Scientist: The target is a DUF4367 domain-containing protein from an unclassified Pontibacter, possibly just one domain of it: MEGIEAVELPCFAVKDTIDFHLPKSFNNGKTTWYREGFTQAYTSESGSQLVIICDFKHDVPALSGKQYIVTSQSDRRREGKMNKTDFLWREEDAFGFIVYYSNVTENEKELFDSIIDEIIVQVKKE

The starting design is a 64-residue minibinder: MLSKKEIKKILKILSKIKDFLFETSQYLYENYEDDELADEIIIKFNKKWSSLALISSKLRKKLQ

Predicted starting complex, target first:
């Protein structure tokens, strides 16, 4: 991935620091804090989003409803197409840690899958 | 300049502080609902935990 930057994101809910890499085309991230934890949202120049939820009690899908058509689902992974668009989404849930992407084009999918895969491997090791 | 011995000592202290922040935050979360002061303390302690985790990461990298 050309023009990448390393990110360290501490997640209190899983008592670990998650290390991953984002293209420089993403912003620095916006953190929203609340009593259960926080949400960290990254937006690329193209408008695609990567979001991390570090939350003790997150037990419902972050991406749900009729906007998010599910095309594949397993235990803690849901993915599909955004309704009335060609944009893609994917959500991974690891009890206290959710990571998802949305507004992702087919050309960007491999990149975003790689980012999520790098993140989720670290969470499941502990 | 901090020596590797001093860095290891600091890391142990930070670990104890992070444990305290986590335990206090969890106790408040589990025992107090709809309590504005408890929520404020939980959020502040979680933020401090995160800040210390980043400092710990930087210190560990200097030991490599």
């Amino acid at each position: 991935m050309e023009g990448i930057e390393a990110v360290e994101l501490p997640c209190f809910a899983v008592k670990d620091t998650i290390d991953f890499h984002l293209p420089k085309s993403f912003n620095n991230g916006k953190t929203t804090w609340y009593r259960e934890g926080f949400t960290q949202a990254y937006t690329s120049e193209s408008g695609s989003q990567l979001v991390i939820i570090c939350d003790f009690k997150h037990d419902v899908p972050a991406l749900s409803g009729k906007q998010y058509i599910v095309t594949s689902q397993s235990d803690r992974r849901r993915e599909g197409k955004m309704n009335k668009t060609d944009f893609l989404w994917r959500e991974e849930d690891a009890f206290g840690f959710i990571v998802y992407y949305s507004n992702v084009t087919e050309n960007e999918k491999e990149l975003f899958d790689s980012i999520i895969d790098e993140i989720i491997v670290q969470v499941k090791k502990e | 300049m901090l020596s590797k011995k001093e860095i290891k000592k600091i890391l142990k202290i930070l670990s104890k502080i992070k444990d305290f922040l986590f335990e206090t935050s969890q106790y408040l979360y589990e025992n107090y609902e709809d309590d504005e002061l408890a929520d404020e303390i939980i959020i502040k302690f979680n933020k401090k935990w995160s800040s210390l985790a980043l400092i710990s990461s930087k210190l560990r990298k200097k030991l490599q």

Where does it sit?

Colleague: Two binder helices lie against a site made of the target's strand residues Glu8, Pro10, Thr17, Trp33 and Phe38, and loops carrying Cys11, Phe12, Val14 to Asp16, Tyr34 to Gly37, Phe56 and Lys57. All structures and outcomes here are computed, and none comes from an assay. Each design is made from, and compared with, the best so far, the incumbent.

Scientist: In the binder's first helix, Tyr29 rests against the target's Arg35, Glu36 and Lys57. What is the expected affinity change for Tyr29 to Leu?

Colleague: None to speak of. Leucine contacts the target's Arg35 and Phe56, while binder Lys61 loses its salt bridge to target Glu8. The ring seems dispensable, but the starting design remains the incumbent.

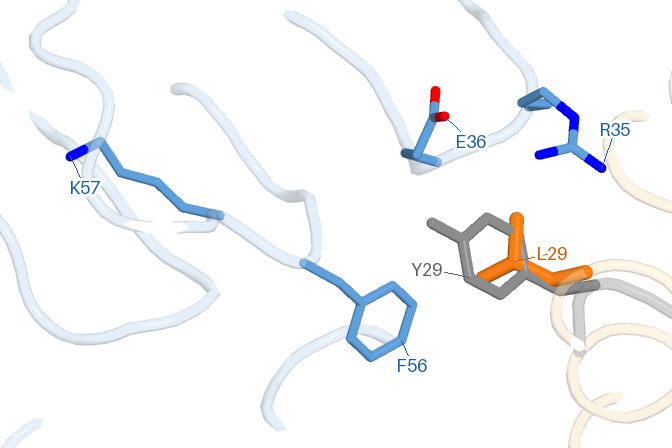
Tyr29 to Leu near target Arg35, Glu36, Phe56 and Lys57, with the old side chain gray, the new one orange and target residues blue. Each close-up shows one of several predicted models, with close polar atoms joined by dashes; only those that persist from model to model count as bonds in the text.

Scientist: Say what Ser25 to Asp with Ala53 to Phe does to the interaction. Ser25, in the first helix, has no lasting contact; Ala53, in the second, touches target Pro10.

Colleague: It is predicted to loosen it greatly, and no reliable bound arrangement emerges. The ring may crowd the target, or the new charge may be unwelcome; this pair cannot separate the two.

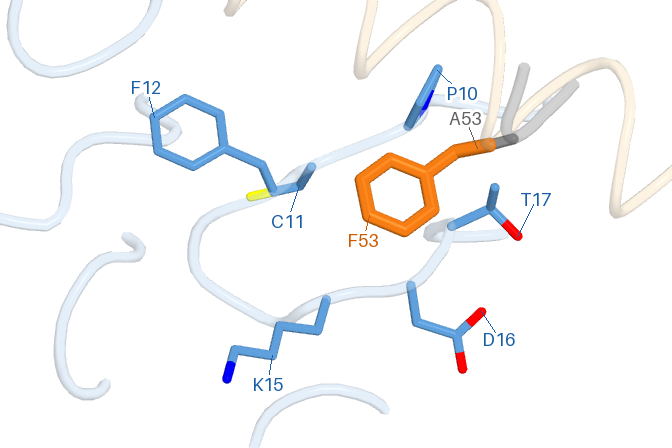
Ala53 to Phe, with target Pro10, Phe12, Asp16 and Thr17.

Scientist: Asp39, in the second helix, lies against target Arg35 and forms a salt bridge with it. Does Asp39 to Asn improve affinity?

Colleague: No, predicted affinity is steady. Asparagine keeps the contact and hydrogen-bonds to that arginine, so a neutral partner apparently serves as well. The incumbent stays.

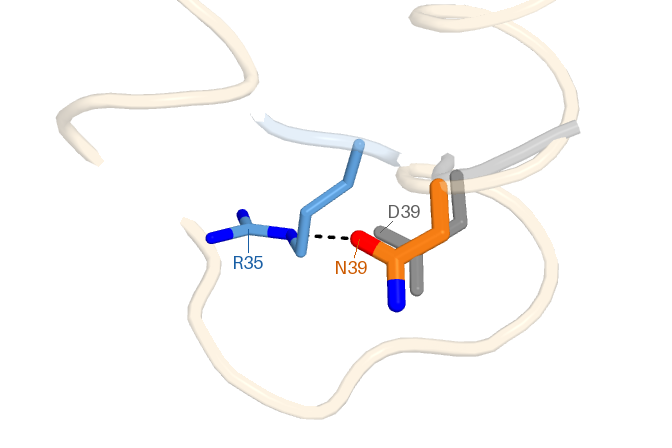
Asp39 to Asn beside target Arg35.

Scientist: Tyr32, in the binder's loop, makes a backbone hydrogen bond to target Arg35. What is expected from Tyr32 to Glu together with Ala53 to Leu, over target Pro10?

Colleague: A decrease in affinity. The backbone bond survives, and leucine reaches the target's Pro10, Asp16 and Thr17. However, binder Ile43 loses target Arg35, and binder Trp49 loses target Pro10. The helix may be nudged out of place, though either mutation could be responsible.

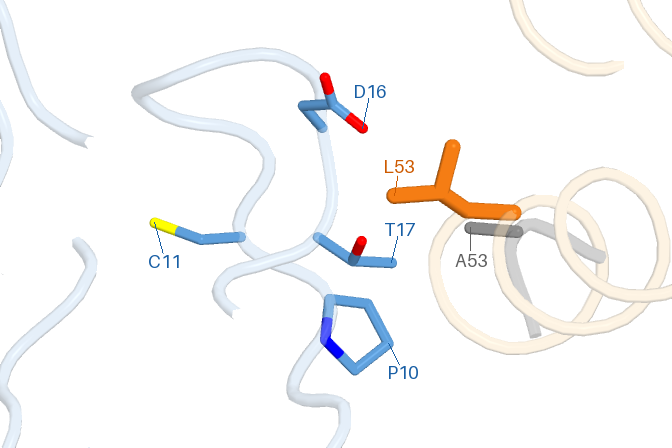
Ala53 to Leu, with target Pro10, Cys11, Asp16 and Thr17.

Scientist: Trp49, in the second helix, spans the target's Pro10, Cys11, Phe12 and Lys15. What does Trp49 to Asp do?

Colleague: It loosens the modelled interaction and leaves the binder's placement uncertain. A short, charged side chain probably cannot replace a broad ring covering mostly nonpolar surface.

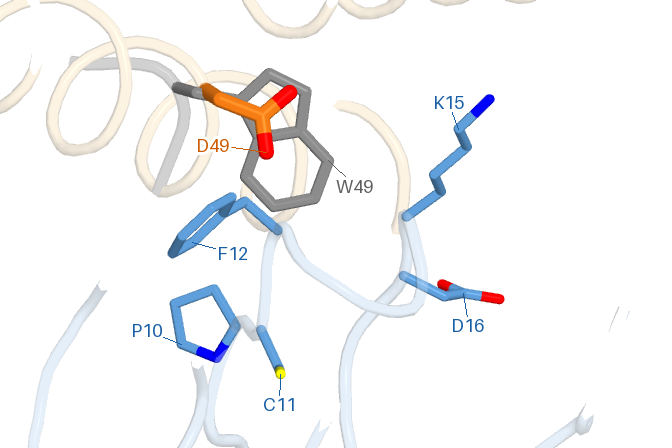
Trp49 to Asp, with target Pro10, Cys11, Phe12 and Lys15.

Scientist: In the first helix, Phe22 meets the target's Phe12, Lys15 and Phe56, while Ser25 has no regular partner. Is affinity improved by Phe22 to Tyr with Ser25 to Gln?

Colleague: No, computed affinity holds. Tyrosine keeps only target Lys15, and glutamine just grazes the two target phenylalanines. The contacts don't explain why that loss costs so little. Neither mutation is kept.

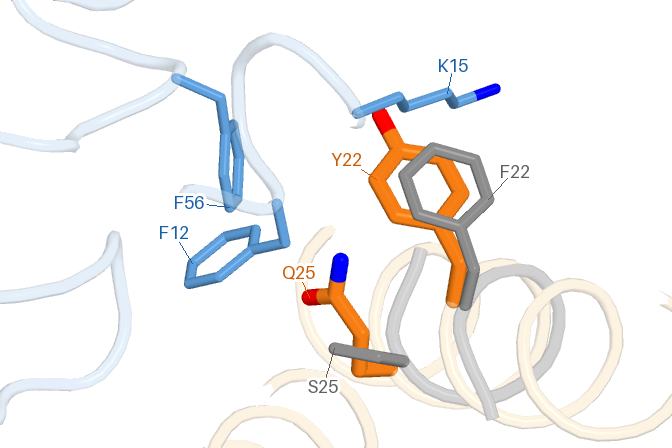
Phe22 to Tyr and Ser25 to Gln, with target Phe12, Lys15 and Phe56.

Scientist: What change is expected from Ala53 to Glu alone, again starting from its contact with target Pro10?

Colleague: No notable change in affinity. Glutamate retains that contact and hydrogen-bonds to target Thr17, but presses near the like charge of target Asp16. Binder Lys61 gains a salt bridge to target Asp19, while binder Ser57 trades its hydrogen bond with target Glu8 for contact with Thr17. Gains and costs plausibly cancel, and alanine stays.

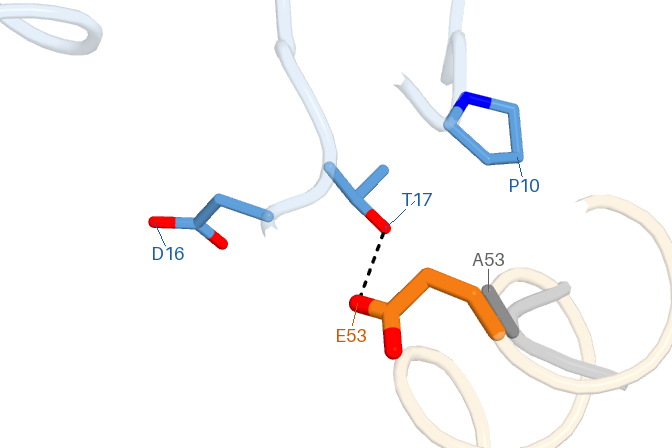
Ala53 to Glu, with target Pro10, Asp16 and Thr17.

Scientist: Say what Asp39 to Gly does, given aspartate's salt bridge to target Arg35.

Colleague: Nothing notable; the predicted interaction holds. Glycine hardly reaches the arginine, and binder Tyr29 loses the target's Arg35 and Lys57. Together with the asparagine result, this suggests the bridge contributes little. The incumbent is unchanged.

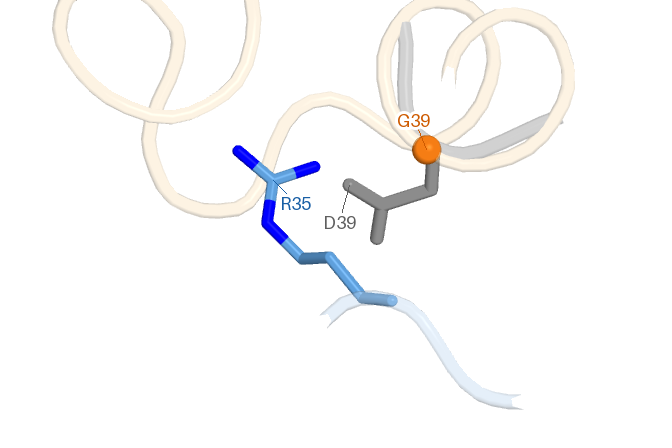
Asp39 to Gly beside target Arg35.

Scientist: Ile42, in the second helix, also leans on target Arg35. Does Ile42 to Tyr improve affinity?

Colleague: No, predicted affinity drops sharply, with no dependable docked structure. The larger ring may not fit between the binder's helices and the target loop.

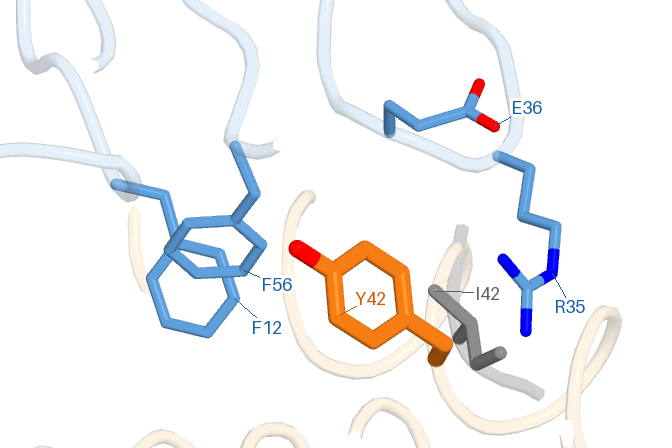
Ile42 to Tyr, with target Phe12, Arg35, Glu36 and Phe56.

Scientist: Ser50, in the same helix, touches target Pro10. What is the expected affinity change for Ser50 to Asn?

Colleague: An increase. Asparagine keeps that contact and hydrogen-bonds to the backbone of the target's Pro10 and Phe12. Binder Ile43 gains target Trp33, although binder Phe22 loses target Phe12, and binder Trp49 and Ala53 draw back from Pro10. The longer amide probably satisfies backbone groups that serine cannot reach. This becomes the incumbent.

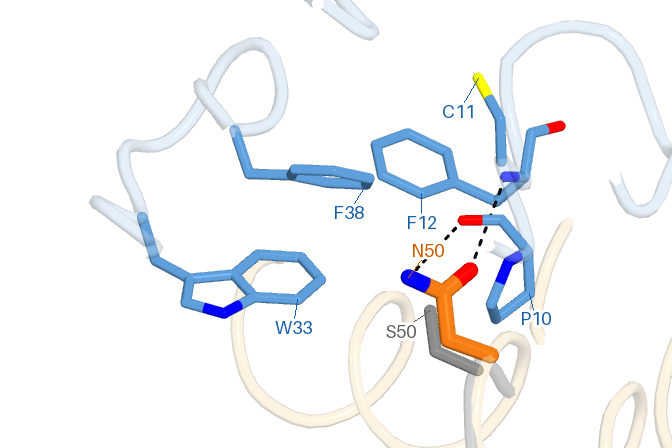
Ser50 to Asn, with target Pro10, Cys11, Phe12 and Trp33.

Scientist: Tyr32 has its backbone bond to target Arg35, and Ala53 now only brushes the target's Pro10 and Thr17. What do Tyr32 to Gly and Ala53 to Gly do together?

Colleague: They greatly loosen the predicted interaction, and no convincing complex forms. Glycine adds flexibility and tends to destabilize helices, so the binder's shape may suffer. Neither mutation can be blamed alone.

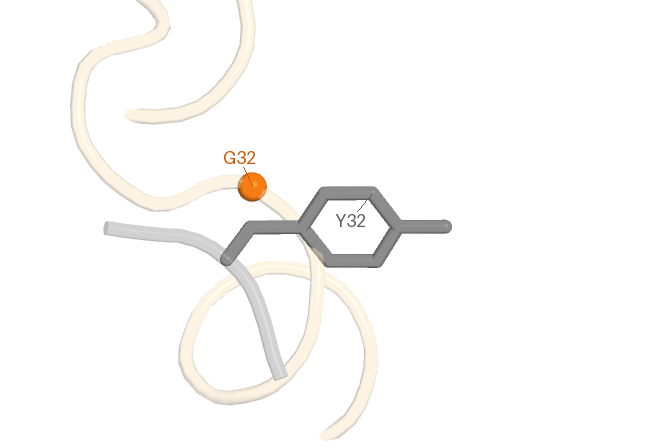
Tyr32 to Gly, with no target residue close enough to be drawn.

Scientist: The binder's Ser56, in the second helix, has no persistent target contact. Does Ser56 to Arg improve affinity?

Colleague: Yes, predicted affinity improves. The arginine makes no stable contact in this design either, so the cause is unclear. Elsewhere, binder Phe22 regains target Phe12, binder Ala53 regains target Pro10, and binder Tyr29 swaps target Lys57 for Phe56. A steadier helix or attraction to nearby acidic residues might contribute. The incumbent now carries Asn50 and Arg56.

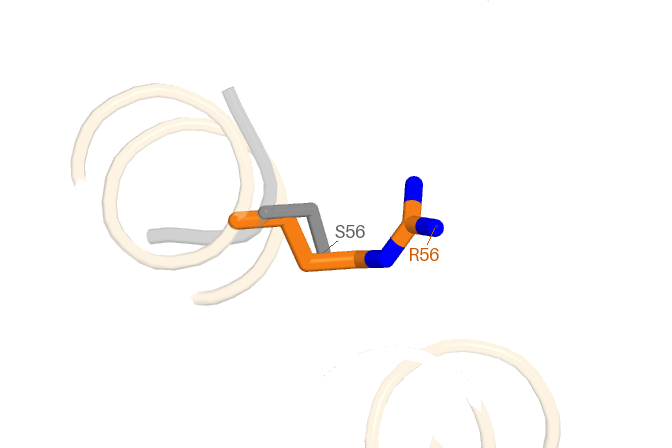
Ser56 to Arg, with no target residue close enough to be drawn.

Scientist: Gln26, in the first helix, touches target Phe56; Asn46, in the second, touches target Phe12. What is expected from Gln26 to Lys with Asn46 to Leu?

Colleague: A large increase in affinity. Lysine keeps the contact with target Phe56, while leucine nestles among the target's Phe12, Trp33 and Phe56. Binder Lys18 gains a salt bridge to target Asp16 and a hydrogen bond to the target's Lys15 backbone. Binder Ser25 reaches target Phe56, and a few contacts elsewhere lapse. A nonpolar side chain should suit that aromatic cluster better than an amide, but the mutations come together, so credit cannot be assigned. Both join the incumbent.

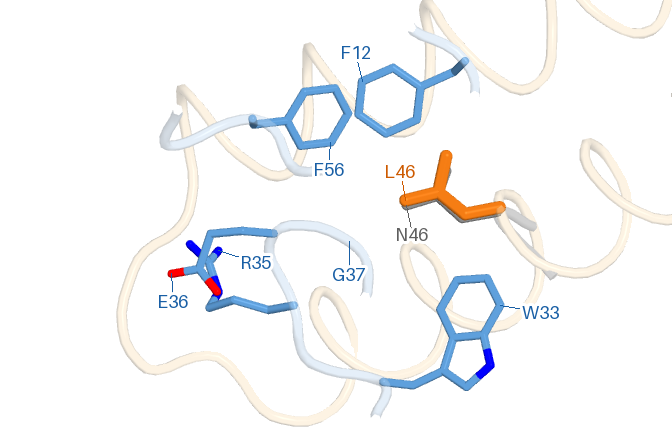
Asn46 to Leu, with target Phe12, Trp33 and Phe56.

Scientist: Lys47, in the second helix, lies along target Trp33. Say what Lys47 to Met does.

Colleague: The modelled interaction holds. Methionine lies against the same ring, suggesting that the long chain matters more than the charge. Lysine stays.

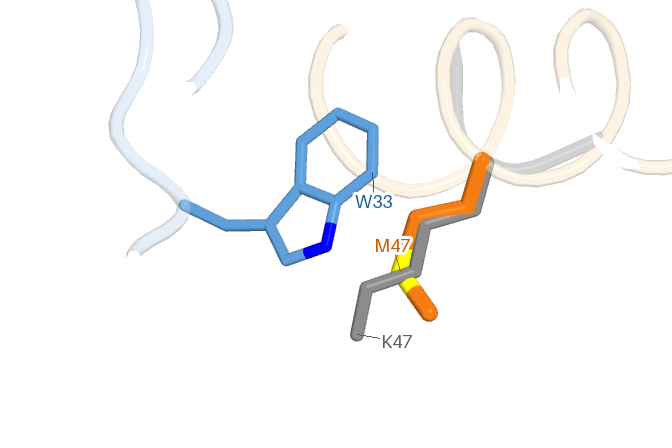
Lys47 to Met beside target Trp33.

Scientist: Lys26 contacts target Phe56, and Leu54, in the second helix, contacts target Pro10. Does Lys26 to Phe with Leu54 to Asn improve affinity?

Colleague: No, predicted affinity is steady. Each replacement keeps the same partner. Both positions appear tolerant, unless opposing effects cancel, and the incumbent stands.

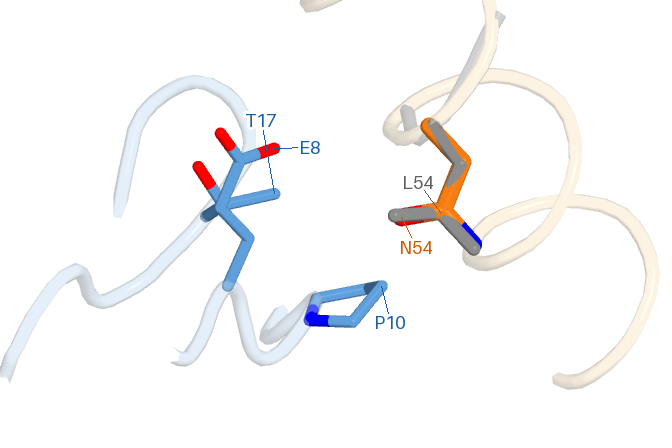
Leu54 to Asn, with target Glu8, Pro10 and Thr17.

Scientist: Ala53 now sits against target Asp16. What is the expected affinity change for Ala53 to Tyr?

Colleague: A large decrease. Tyrosine contacts the target's Lys15, Asp16 and Thr17 and hydrogen-bonds to Asp16. But binder Lys18 loses both its links to that loop, and binder Trp49 loses target Pro10. A rigid ring probably disrupts its neighbors, whereas the flexible glutamate could be accommodated in the earlier design.

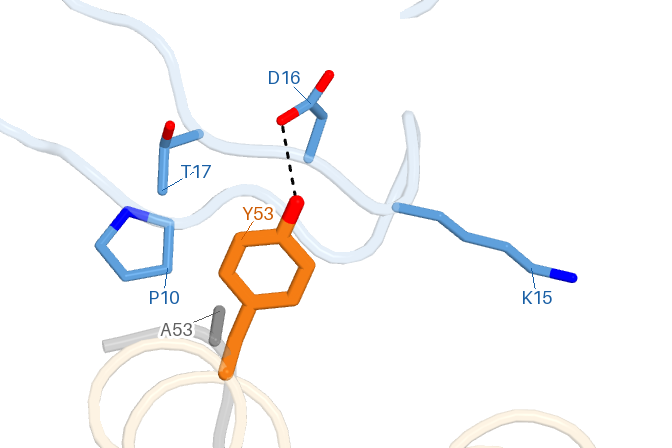
Ala53 to Tyr, with target Pro10, Lys15, Asp16 and Thr17.

Scientist: Which design comes out best overall?

Colleague: The one carrying Gln26 to Lys, Asn46 to Leu, Ser50 to Asn and Ser56 to Arg. It is predicted to bind far better than the start, with a confidently modelled interface: MLSKKEIKKILKILSKIKDFLFETSKYLYENYEDDELADEIIIKFLKKWNSLALIRSKLRKKLQ

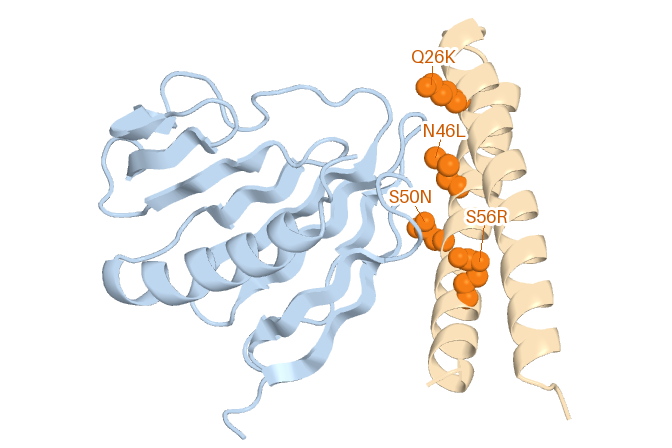
The whole final complex, with the target pale blue, the binder pale orange and side chains that differ from the start as orange spheres.

Scientist: What does this target want from a binder?

Colleague: The predictions favor a nonpolar center: binder Trp49 across the target's Pro10 to Lys15 stretch, and Leu46 among its Phe12, Trp33 and Phe56, though that leucine is only assessed alongside Lys26. Binder Phe22 and Ile43 flank this center. Position 50 favors asparagine over serine, although in the final model it rests on the target's Pro10 and Trp33 without the earlier backbone bonds.

Positive side chains appear to suit the acidic rim. In the final model, binder Lys18, Arg56 and Arg60 pair with target Asp16, and binder Lys61 with target Glu8. Binder positions 29, 39 and 47 accept the substitutions tried, so the salt bridge to target Arg35 looks optional.

The predictions argue against tyrosine at binder position 42, aspartate at 49, aromatic rings at 53, and paired glycines at 32 and 53. They favor a new contact mainly when the interface around it can stay in place.